User: A tryptophan on one of the target's helices meets a cluster of nonpolar side chains from a 65-residue minibinder. The target is a bacterial protein containing a PadR transcription regulator N-terminal domain.

Target: MDKEIMKGSIDILLLSIVNTKDMYGYEMVKKLKHNSGELYNMGEGTLYPALKRLENKKWLESYWDNPEVGARRKYYRITDSGKKELARKLQEWKKISDLIKVCSEGIAWIKPLKPTLGKS

Starting binder: QDNSPEAWPRRVKQNPEEYTEEGEDAFFDSMSEGELMGMFMDIFNLLEGMKDEIWRAVFGEDALQ

Modelled complex:
Amino acid sequence: MDKEIMKGSIDILLLSIVNTKDMYGYEMVKKLKHNSGELYNMGEGTLYPALKRLENKKWLESYWDNPEVGARRKYYRITDSGKKELARKLQEWKKISDLIKVCSEGIAWIKPLKPTLGKS
Amino acid sequence: QDNSPEAWPRRVKQNPEEYTEEGEDAFFDSMSEGELMGMFMDIFNLLEGMKDEIWRAVFGEDALQ
Repeated sequence: MDKEIMKGSIDILLLSIVNTKDMYGYEMVKKLKHNSGELYNMGEGTLYPALKRLENKKWLESYWDNPEVGARRKYYRITDSGKKELARKLQEWKKISDLIKVCSEGIAWIKPLKPTLGKS
Repeated sequence: QDNSPEAWPRRVKQNPEEYTEEGEDAFFDSMSEGELMGMFMDIFNLLEGMKDEIWRAVFGEDALQ
């Protein structure tokens, strides 16, 4: 597996969920776990390098909340340039996804996660 | 050991070299090809499961046909 393909897939995943609303890091992990039927736990060693990379590219930006109670959290939001890049990446991803589906029709090892994923 | 939301940012600040692109590369280099494929398939399945929501949010309802 090519590391650049892995990083690209992580970038698309994070940009996609942050595009729905601003999130802090652990909130992203919880959303991914929920959407995978509790099967996927993204670790901090994957999450935070990706967030740093996306912020360095100016596709995400961060800010601290001002809670009345509890510890402050660092939120991430998608920028206008991040939205344009996400659109471009999704078009590229569709080509990869279509290819995997074609190649997998005779191979049973590619299994979808639980059927509830993506229906909510 | 502490996986609370507060502990994750603190560990990142205290160990910034572990959360660089070089650290990420080292992490992936330590994984077997089977582990990498499994992780990729998890991400792929997540994206496919959210595909309609993602595409609608980015391209609008007309993109779904």

How do they fit together?

Reply: That tryptophan is the target's Trp93, part of a largely hydrophobic surface covered by binder helix 3. Binder helix 2 faces the target's Lys3, Lys7 and Arg53, while helix 1 and the following loop lie near its Glu44 and Tyr48. All structures and outcomes here are computed, and none is confirmed by experiment. Each candidate is compared with the template, the best design up to that point.

User: What does W8F do in binder helix 1?

Reply: Predicted affinity rises, and this becomes the template. Trp8 lies against the target's Tyr26, Val29, Glu44, Leu47 and Tyr48, whereas Phe8 is modelled against its Trp64. The smaller ring may let the helix settle differently, though these contacts alone don't explain the gain.

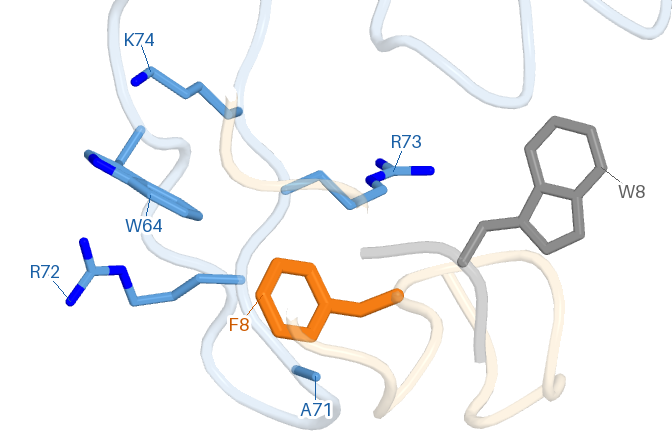
W8F near the target's Trp64 and Lys74, with the old side chain gray, the new one orange and target residues blue. Each close-up shows one of several predicted models, with close polar atoms joined by dashes; only those that persist from model to model count as bonds in the text.

User: And P16E, in the loop after that helix?

Reply: Predicted binding is about level, so the template stays. Pro16 only grazes the target's Lys52, while Glu16 makes a backbone hydrogen bond to it. The salt bridge from binder Arg11 to target Glu44 disappears, possibly cancelling any benefit.

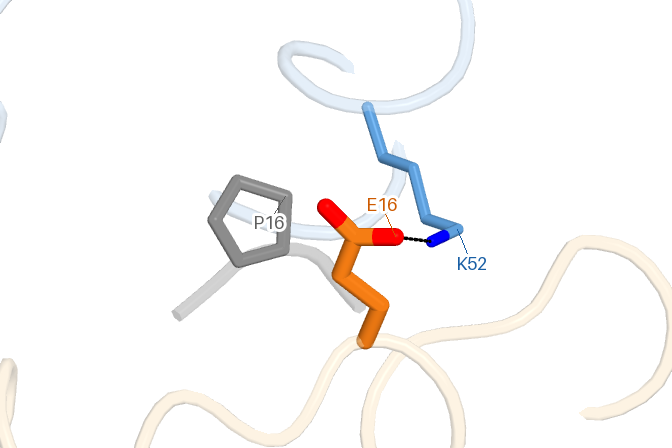
P16E beside the target's Lys52.

User: What about P16F+V58I?

Reply: The pair makes a poorer predicted binder. Phe16 merely brushes the target's Tyr48, Lys52, Lys74 and Tyr76. In helix 3, Ile58 meets the same target residues as valine: Leu86, Ala87 and Leu90. The added bulk finds no firm new partner, but neither change can be blamed alone.

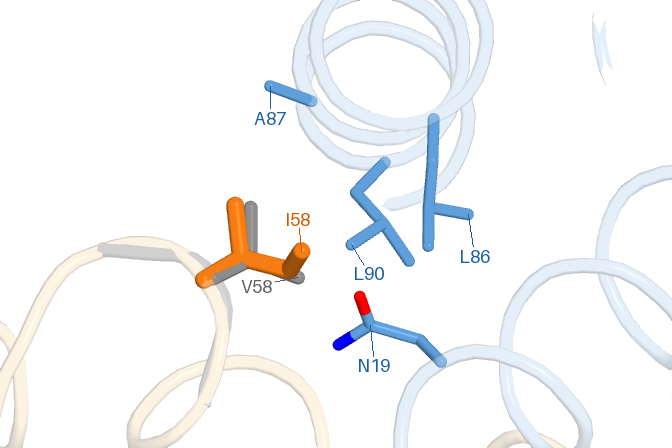
V58I with the target's Asn19, Leu86, Ala87 and Leu90.

User: How does V12Y+K13N fare in helix 1?

Reply: It is more likely to bind, by the model, and both changes enter the template. Neither Val12 nor Lys13 holds a steady contact in the previous template. Tyr12 rests against the target's Tyr48 and Lys74, hydrogen bonding to the lysine. Asn13 touches the target's Trp64 and hydrogen bonds to its Arg72 backbone. These polar groups plausibly anchor the helix to the target's strands and adjoining loop, though their separate shares are unknown.

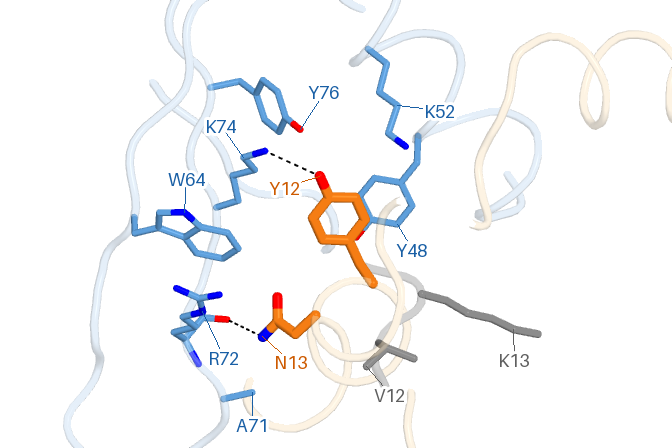
V12Y+K13N with the target's Tyr48, Trp64, Arg72 and Lys74.

User: What happens with M50Y in helix 3?

Reply: Predicted affinity falls sharply. Met50 touches the target's Ile17 and Asn35, but Tyr50 keeps only Asn35, and binder Glu53 loses its salt bridge to target Lys31. A rigid ring with a polar tip probably fits this spot less well than flexible methionine.

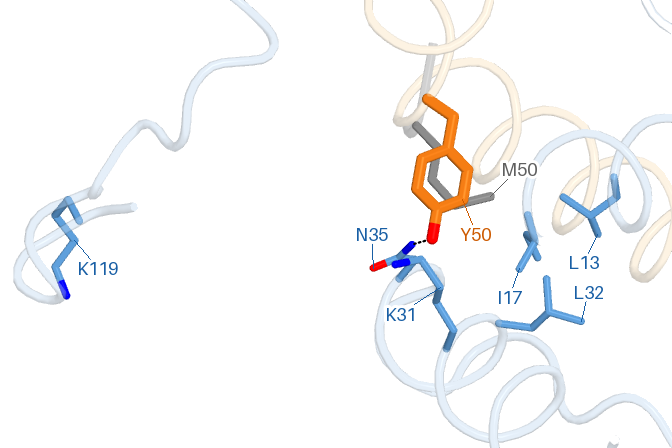
M50Y among the target's Ile17, Lys31 and Asn35.

User: And D25Y, in helix 2?

Reply: This candidate is less likely to bind, by the model. Asp25 forms a salt bridge with the target's Lys7, despite sitting near its acidic Glu4. Tyr25 lies along the target's Lys3 and Lys7 and hydrogen bonds to Glu4 and Lys7. Those contacts apparently don't replace the charge pair, and binder Tyr12 also loses its hydrogen bond to target Lys74.

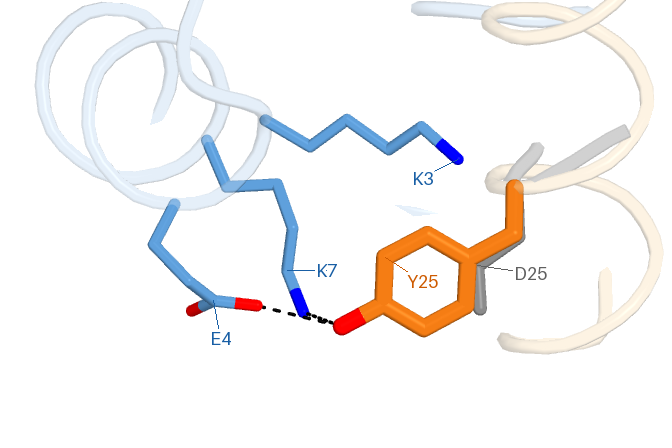
D25Y facing the target's Lys3, Glu4 and Lys7.

User: F40Y adds just a hydroxyl. What follows?

Reply: Predicted affinity drops. In helix 3, Phe40 nestles among the target's Met1, Ile5, Ser9, Trp93 and Ile100. Tyr40 picks up Met6 but loses Trp93. The hydroxyl finds no hydrogen bond across the interface, so it may be costly in these greasy surroundings.

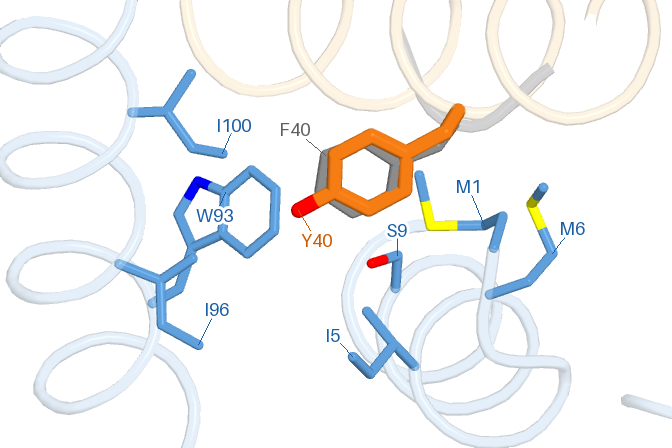
F40Y among the target's Ile5, Met6, Trp93 and Ile100.

User: What comes of N13L+F59L?

Reply: The result is a much poorer predicted binder. Leu13 gives up asparagine's hold on the target's Trp64 and Arg72 backbone, and its side chain cannot hydrogen bond. In helix 3, Phe59 spans the target's Ala87, Leu90 and Gln91, while Leu59 reaches only Ala87. Either loss could matter, or both.

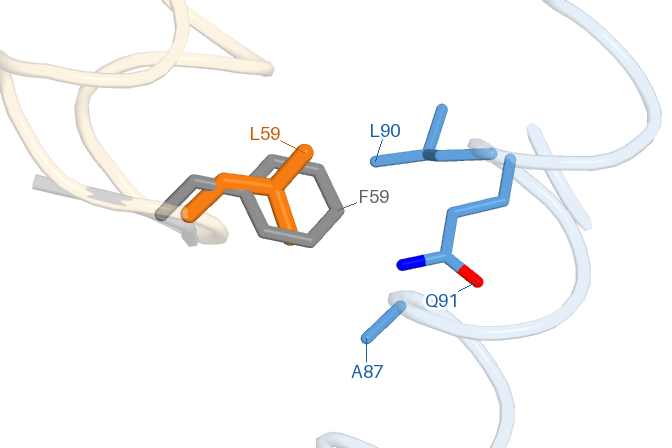
F59L beside the target's Ala87, Leu90 and Gln91.

User: What about V58A?

Reply: This is a better predicted binder and becomes the template. Valine sits against the target's Leu86, Ala87 and Leu90, whereas alanine only skims Asn19 and Leu90. However, binder Ala57 gains a backbone hydrogen bond to target Asn19, and binder Glu21 a salt bridge to target Arg53. A smaller side chain may let helix 3 seat better, consistent with the earlier isoleucine bringing nothing new.

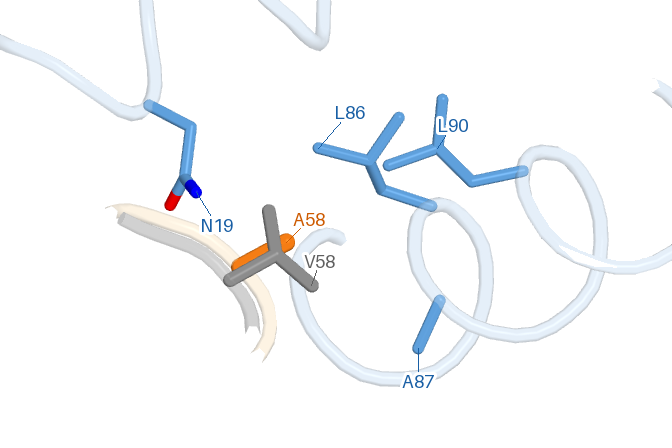
V58A with the target's Asn19, Leu86, Ala87 and Leu90.

User: How does E6D do, early in helix 1?

Reply: Binding is less likely, by the model. Glu6 hardly reaches the target's Ala71, and Asp6 is just as loosely placed near its Arg73 and Lys74. Binder Pro5, Phe8 and Pro9 lose contact with target Tyr26, Gly25 and Tyr24, respectively. Aspartate favors helices less than glutamate, which might unsettle this end.

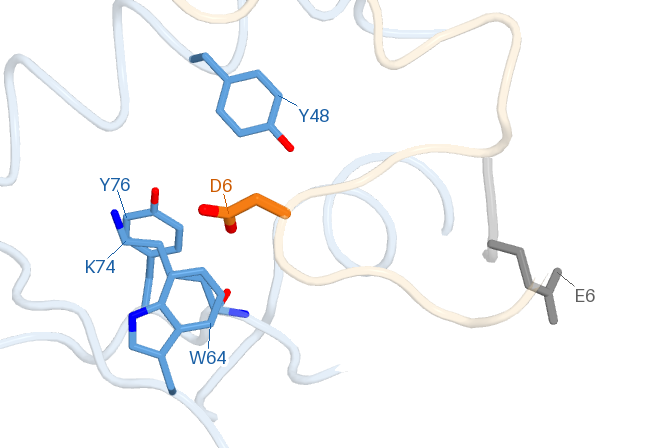
E6D with the target's Tyr48, Trp64, Lys74 and Tyr76.

User: E24D+D25E swaps neighboring acids in helix 2. What is the effect?

Reply: Predicted affinity falls steeply. Asp24 keeps glutamate's contact with the target's Pro49 and salt bridge to Arg53, but no longer lies against Lys7. Glu25 pairs with target Lys7 as aspartate does. Farther off, binder Tyr12 lets go of target Lys74. With the charges preserved, side-chain length seems to matter, though the changes can't be separated.

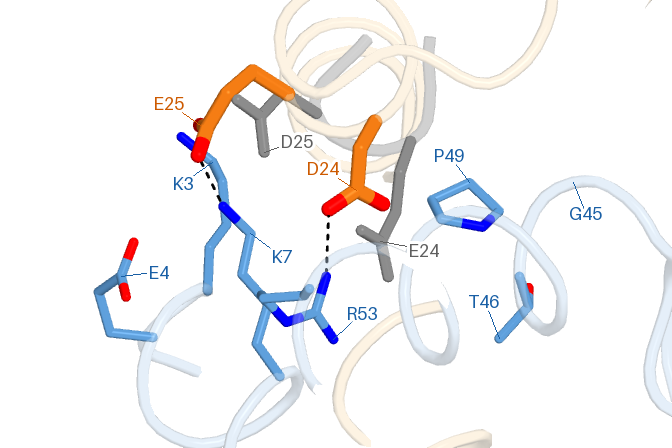
E24D+D25E facing the target's Glu4, Lys7, Pro49 and Arg53.

User: And L36R, in helix 3?

Reply: It gives a poorer predicted binder. Leu36 rests on the target's Met6, while Arg36 shifts to Met1 and forms no salt bridge. A charged side chain probably suits this methionine patch less well than leucine.

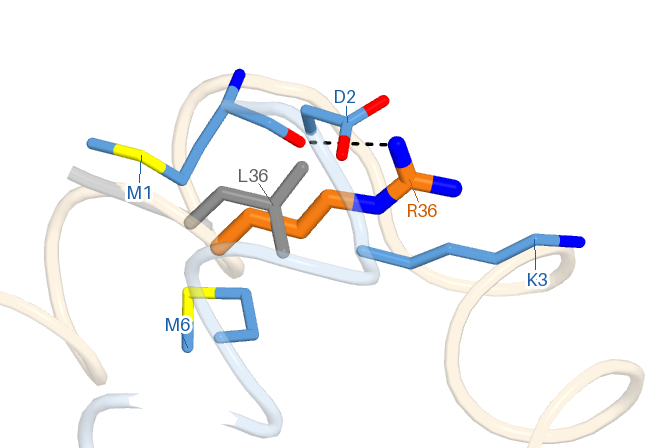
L36R near the target's Met1, Lys3 and Met6.

User: What does A26E do in helix 2?

Reply: Predicted affinity declines. Neither alanine nor glutamate has a lasting target contact here. Binder Phe8 slips away from the target's Gly25 and Val29 as other contacts form, but nothing at position 26 explains the result.

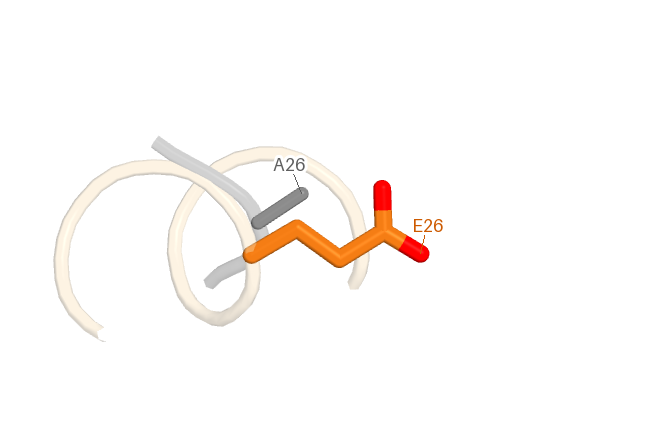
A26E, with no target residue close enough to draw.

User: And E21H, in the same helix?

Reply: The model makes this one less likely to bind. Glu21 forms salt bridges with the target's Lys7 and Arg53, while His21 only brushes Lys7. A mostly neutral histidine presumably cannot stand in for an acid between these positive charges.

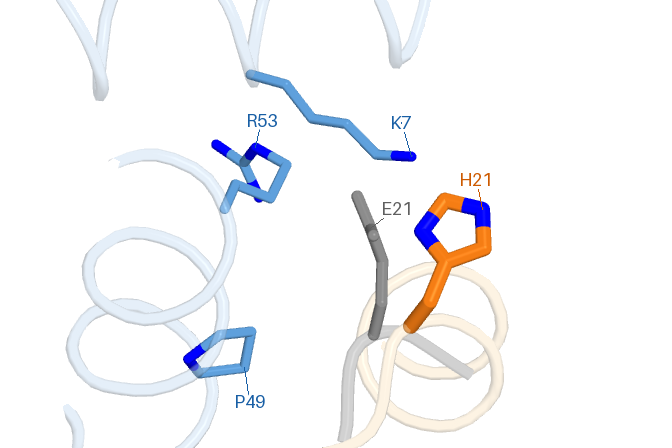
E21H near the target's Lys7, Pro49 and Arg53.

User: What about M50F?

Reply: Predicted affinity goes down. Phe50 keeps methionine's contacts with the target's Ile17 and Asn35 and adds Leu13, so lost contact is not the explanation. Since tyrosine also does worse, ring shape or stiffness may be the problem.

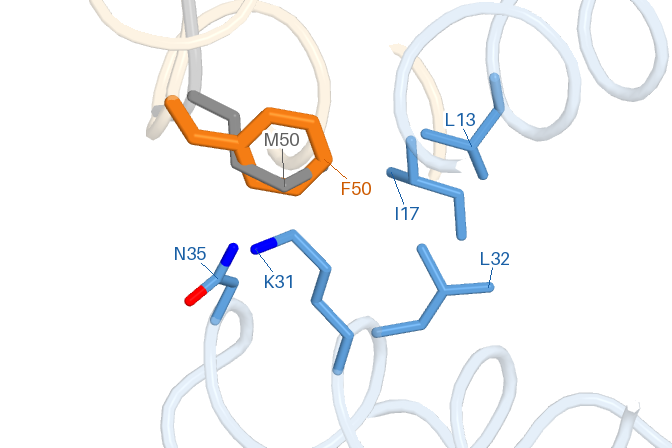
M50F among the target's Leu13, Ile17 and Asn35.

User: How does L46T+K51L fare in helix 3?

Reply: It is a poorer predicted binder. Leu46 fills the space among the target's Leu13, Leu32, Asn35, Ser36 and Tyr40, but Thr46 touches only Ser36. Leu51 removes the positive charge near target Lys101 without making a steady contact. The lost packing at 46 is the likelier cause, although it isn't tested alone.

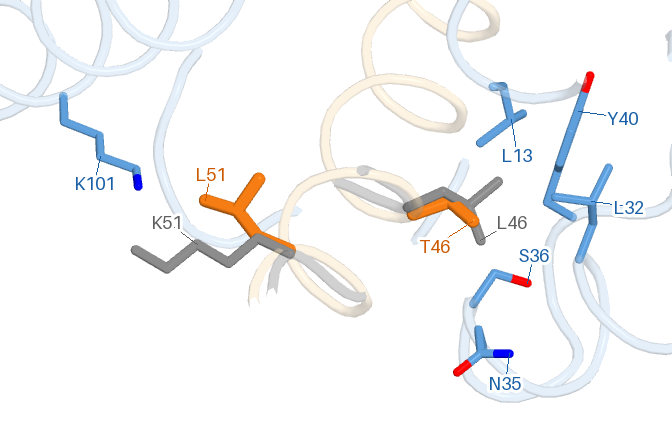
L46T+K51L with the target's Leu13, Leu32, Ser36, Tyr40 and Lys101.

User: What happens with E24R?

Reply: Predicted affinity falls. Arg24 still lies against the target's Lys7 and Pro49, and adds Thr46, but glutamate's salt bridge to Arg53 gives way to a positive charge near both Lys7 and Arg53. Repulsion is the probable cost. Taken with the earlier aspartate, this suggests that both charge and reach count here.

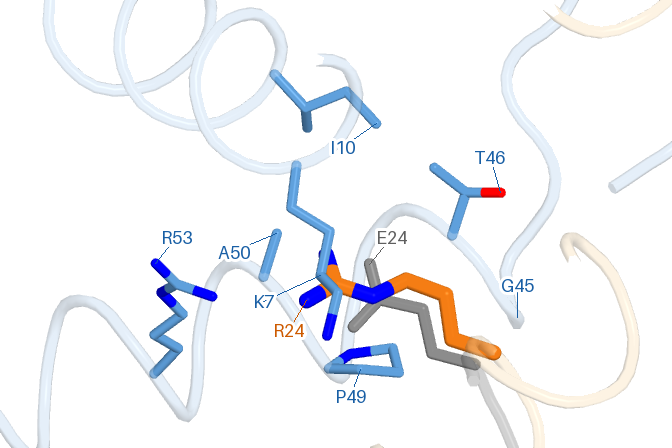
E24R with the target's Lys7, Thr46, Pro49 and Arg53.

User: And Y19Q, in the loop before helix 2?

Reply: This candidate is far less likely to bind, by the model. Tyr19 hydrogen bonds to the target's Glu44 and lies against Glu44, Tyr48 and Pro49. Gln19 retains only Tyr48, and binder Pro5 and Phe8 lose target contacts too. The ring and its hydroxyl seem to brace this whole region.

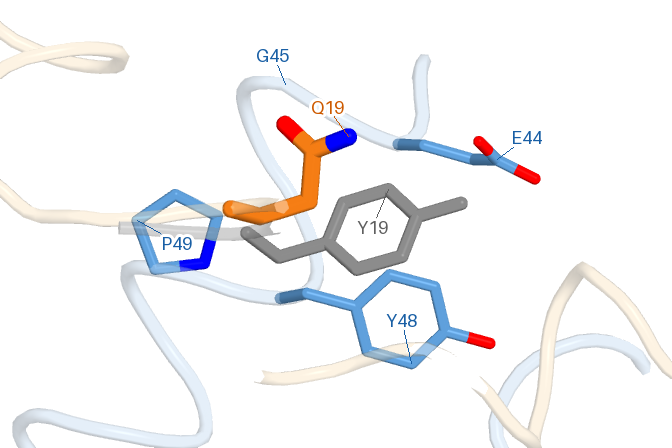
Y19Q beside the target's Glu44, Tyr48 and Pro49.

User: What does F44H do in helix 3?

Reply: Predicted affinity is essentially unchanged, and the template stays. Phe44 touches the target's Trp93, Ser97 and Ile100, while His44 keeps just Trp93. Binder Glu48 loses its salt bridge to target Lys101 but gains contact with Trp93. A ring against the tryptophan may be enough here.

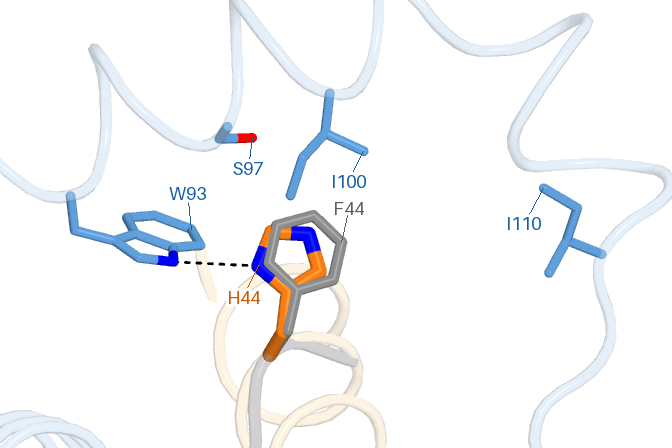
F44H with the target's Trp93, Ser97 and Ile100.

User: Which design comes out best overall?

Reply: The template carrying W8F+V12Y+K13N+V58A. It is a far better predicted binder than the start, with a confidently modelled interface. In it, Phe8 occupies the original tryptophan's site, against the target's Tyr26, Val29, Leu47 and Tyr48.

Final binder: QDNSPEAFPRRYNQNPEEYTEEGEDAFFDSMSEGELMGMFMDIFNLLEGMKDEIWRAAFGEDALQ

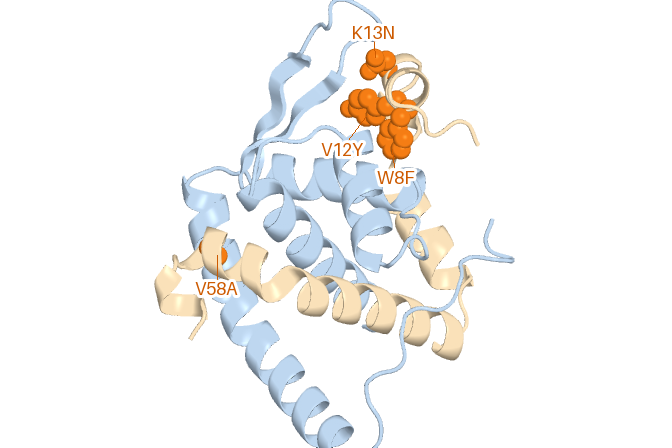
The final complex, with the target pale blue, the binder pale orange and side chains that differ from the start as orange spheres.

User: So what does this target want from a binder?

Reply: The predictions favor a nonpolar face on binder helix 3: Leu36 against the target's Met6, Phe40 against its Trp93, and Leu46 and flexible Met50 near its Leu13 and Ile17. Binder position 44 tolerates histidine, and 58 does better small. Phe59 covers the target's Leu90, though its evidence, like that for Leu46, comes from paired changes.

On helix 2, they favor acidic Glu21, Glu24 and Asp25, at those lengths, facing the target's Lys7 and Arg53. Toward the binder's N-terminus, they favor phenylalanine over tryptophan at 8, Tyr12 and Asn13 together for hydrogen bonds to the target's Lys74 and Arg72 backbone, and Tyr19 bonded to its Glu44.

They argue against rings at binder position 50, a hydroxyl on Phe40, arginine at 24 or 36, removing the acids at 21 or 25, and trading Tyr19 for glutamine.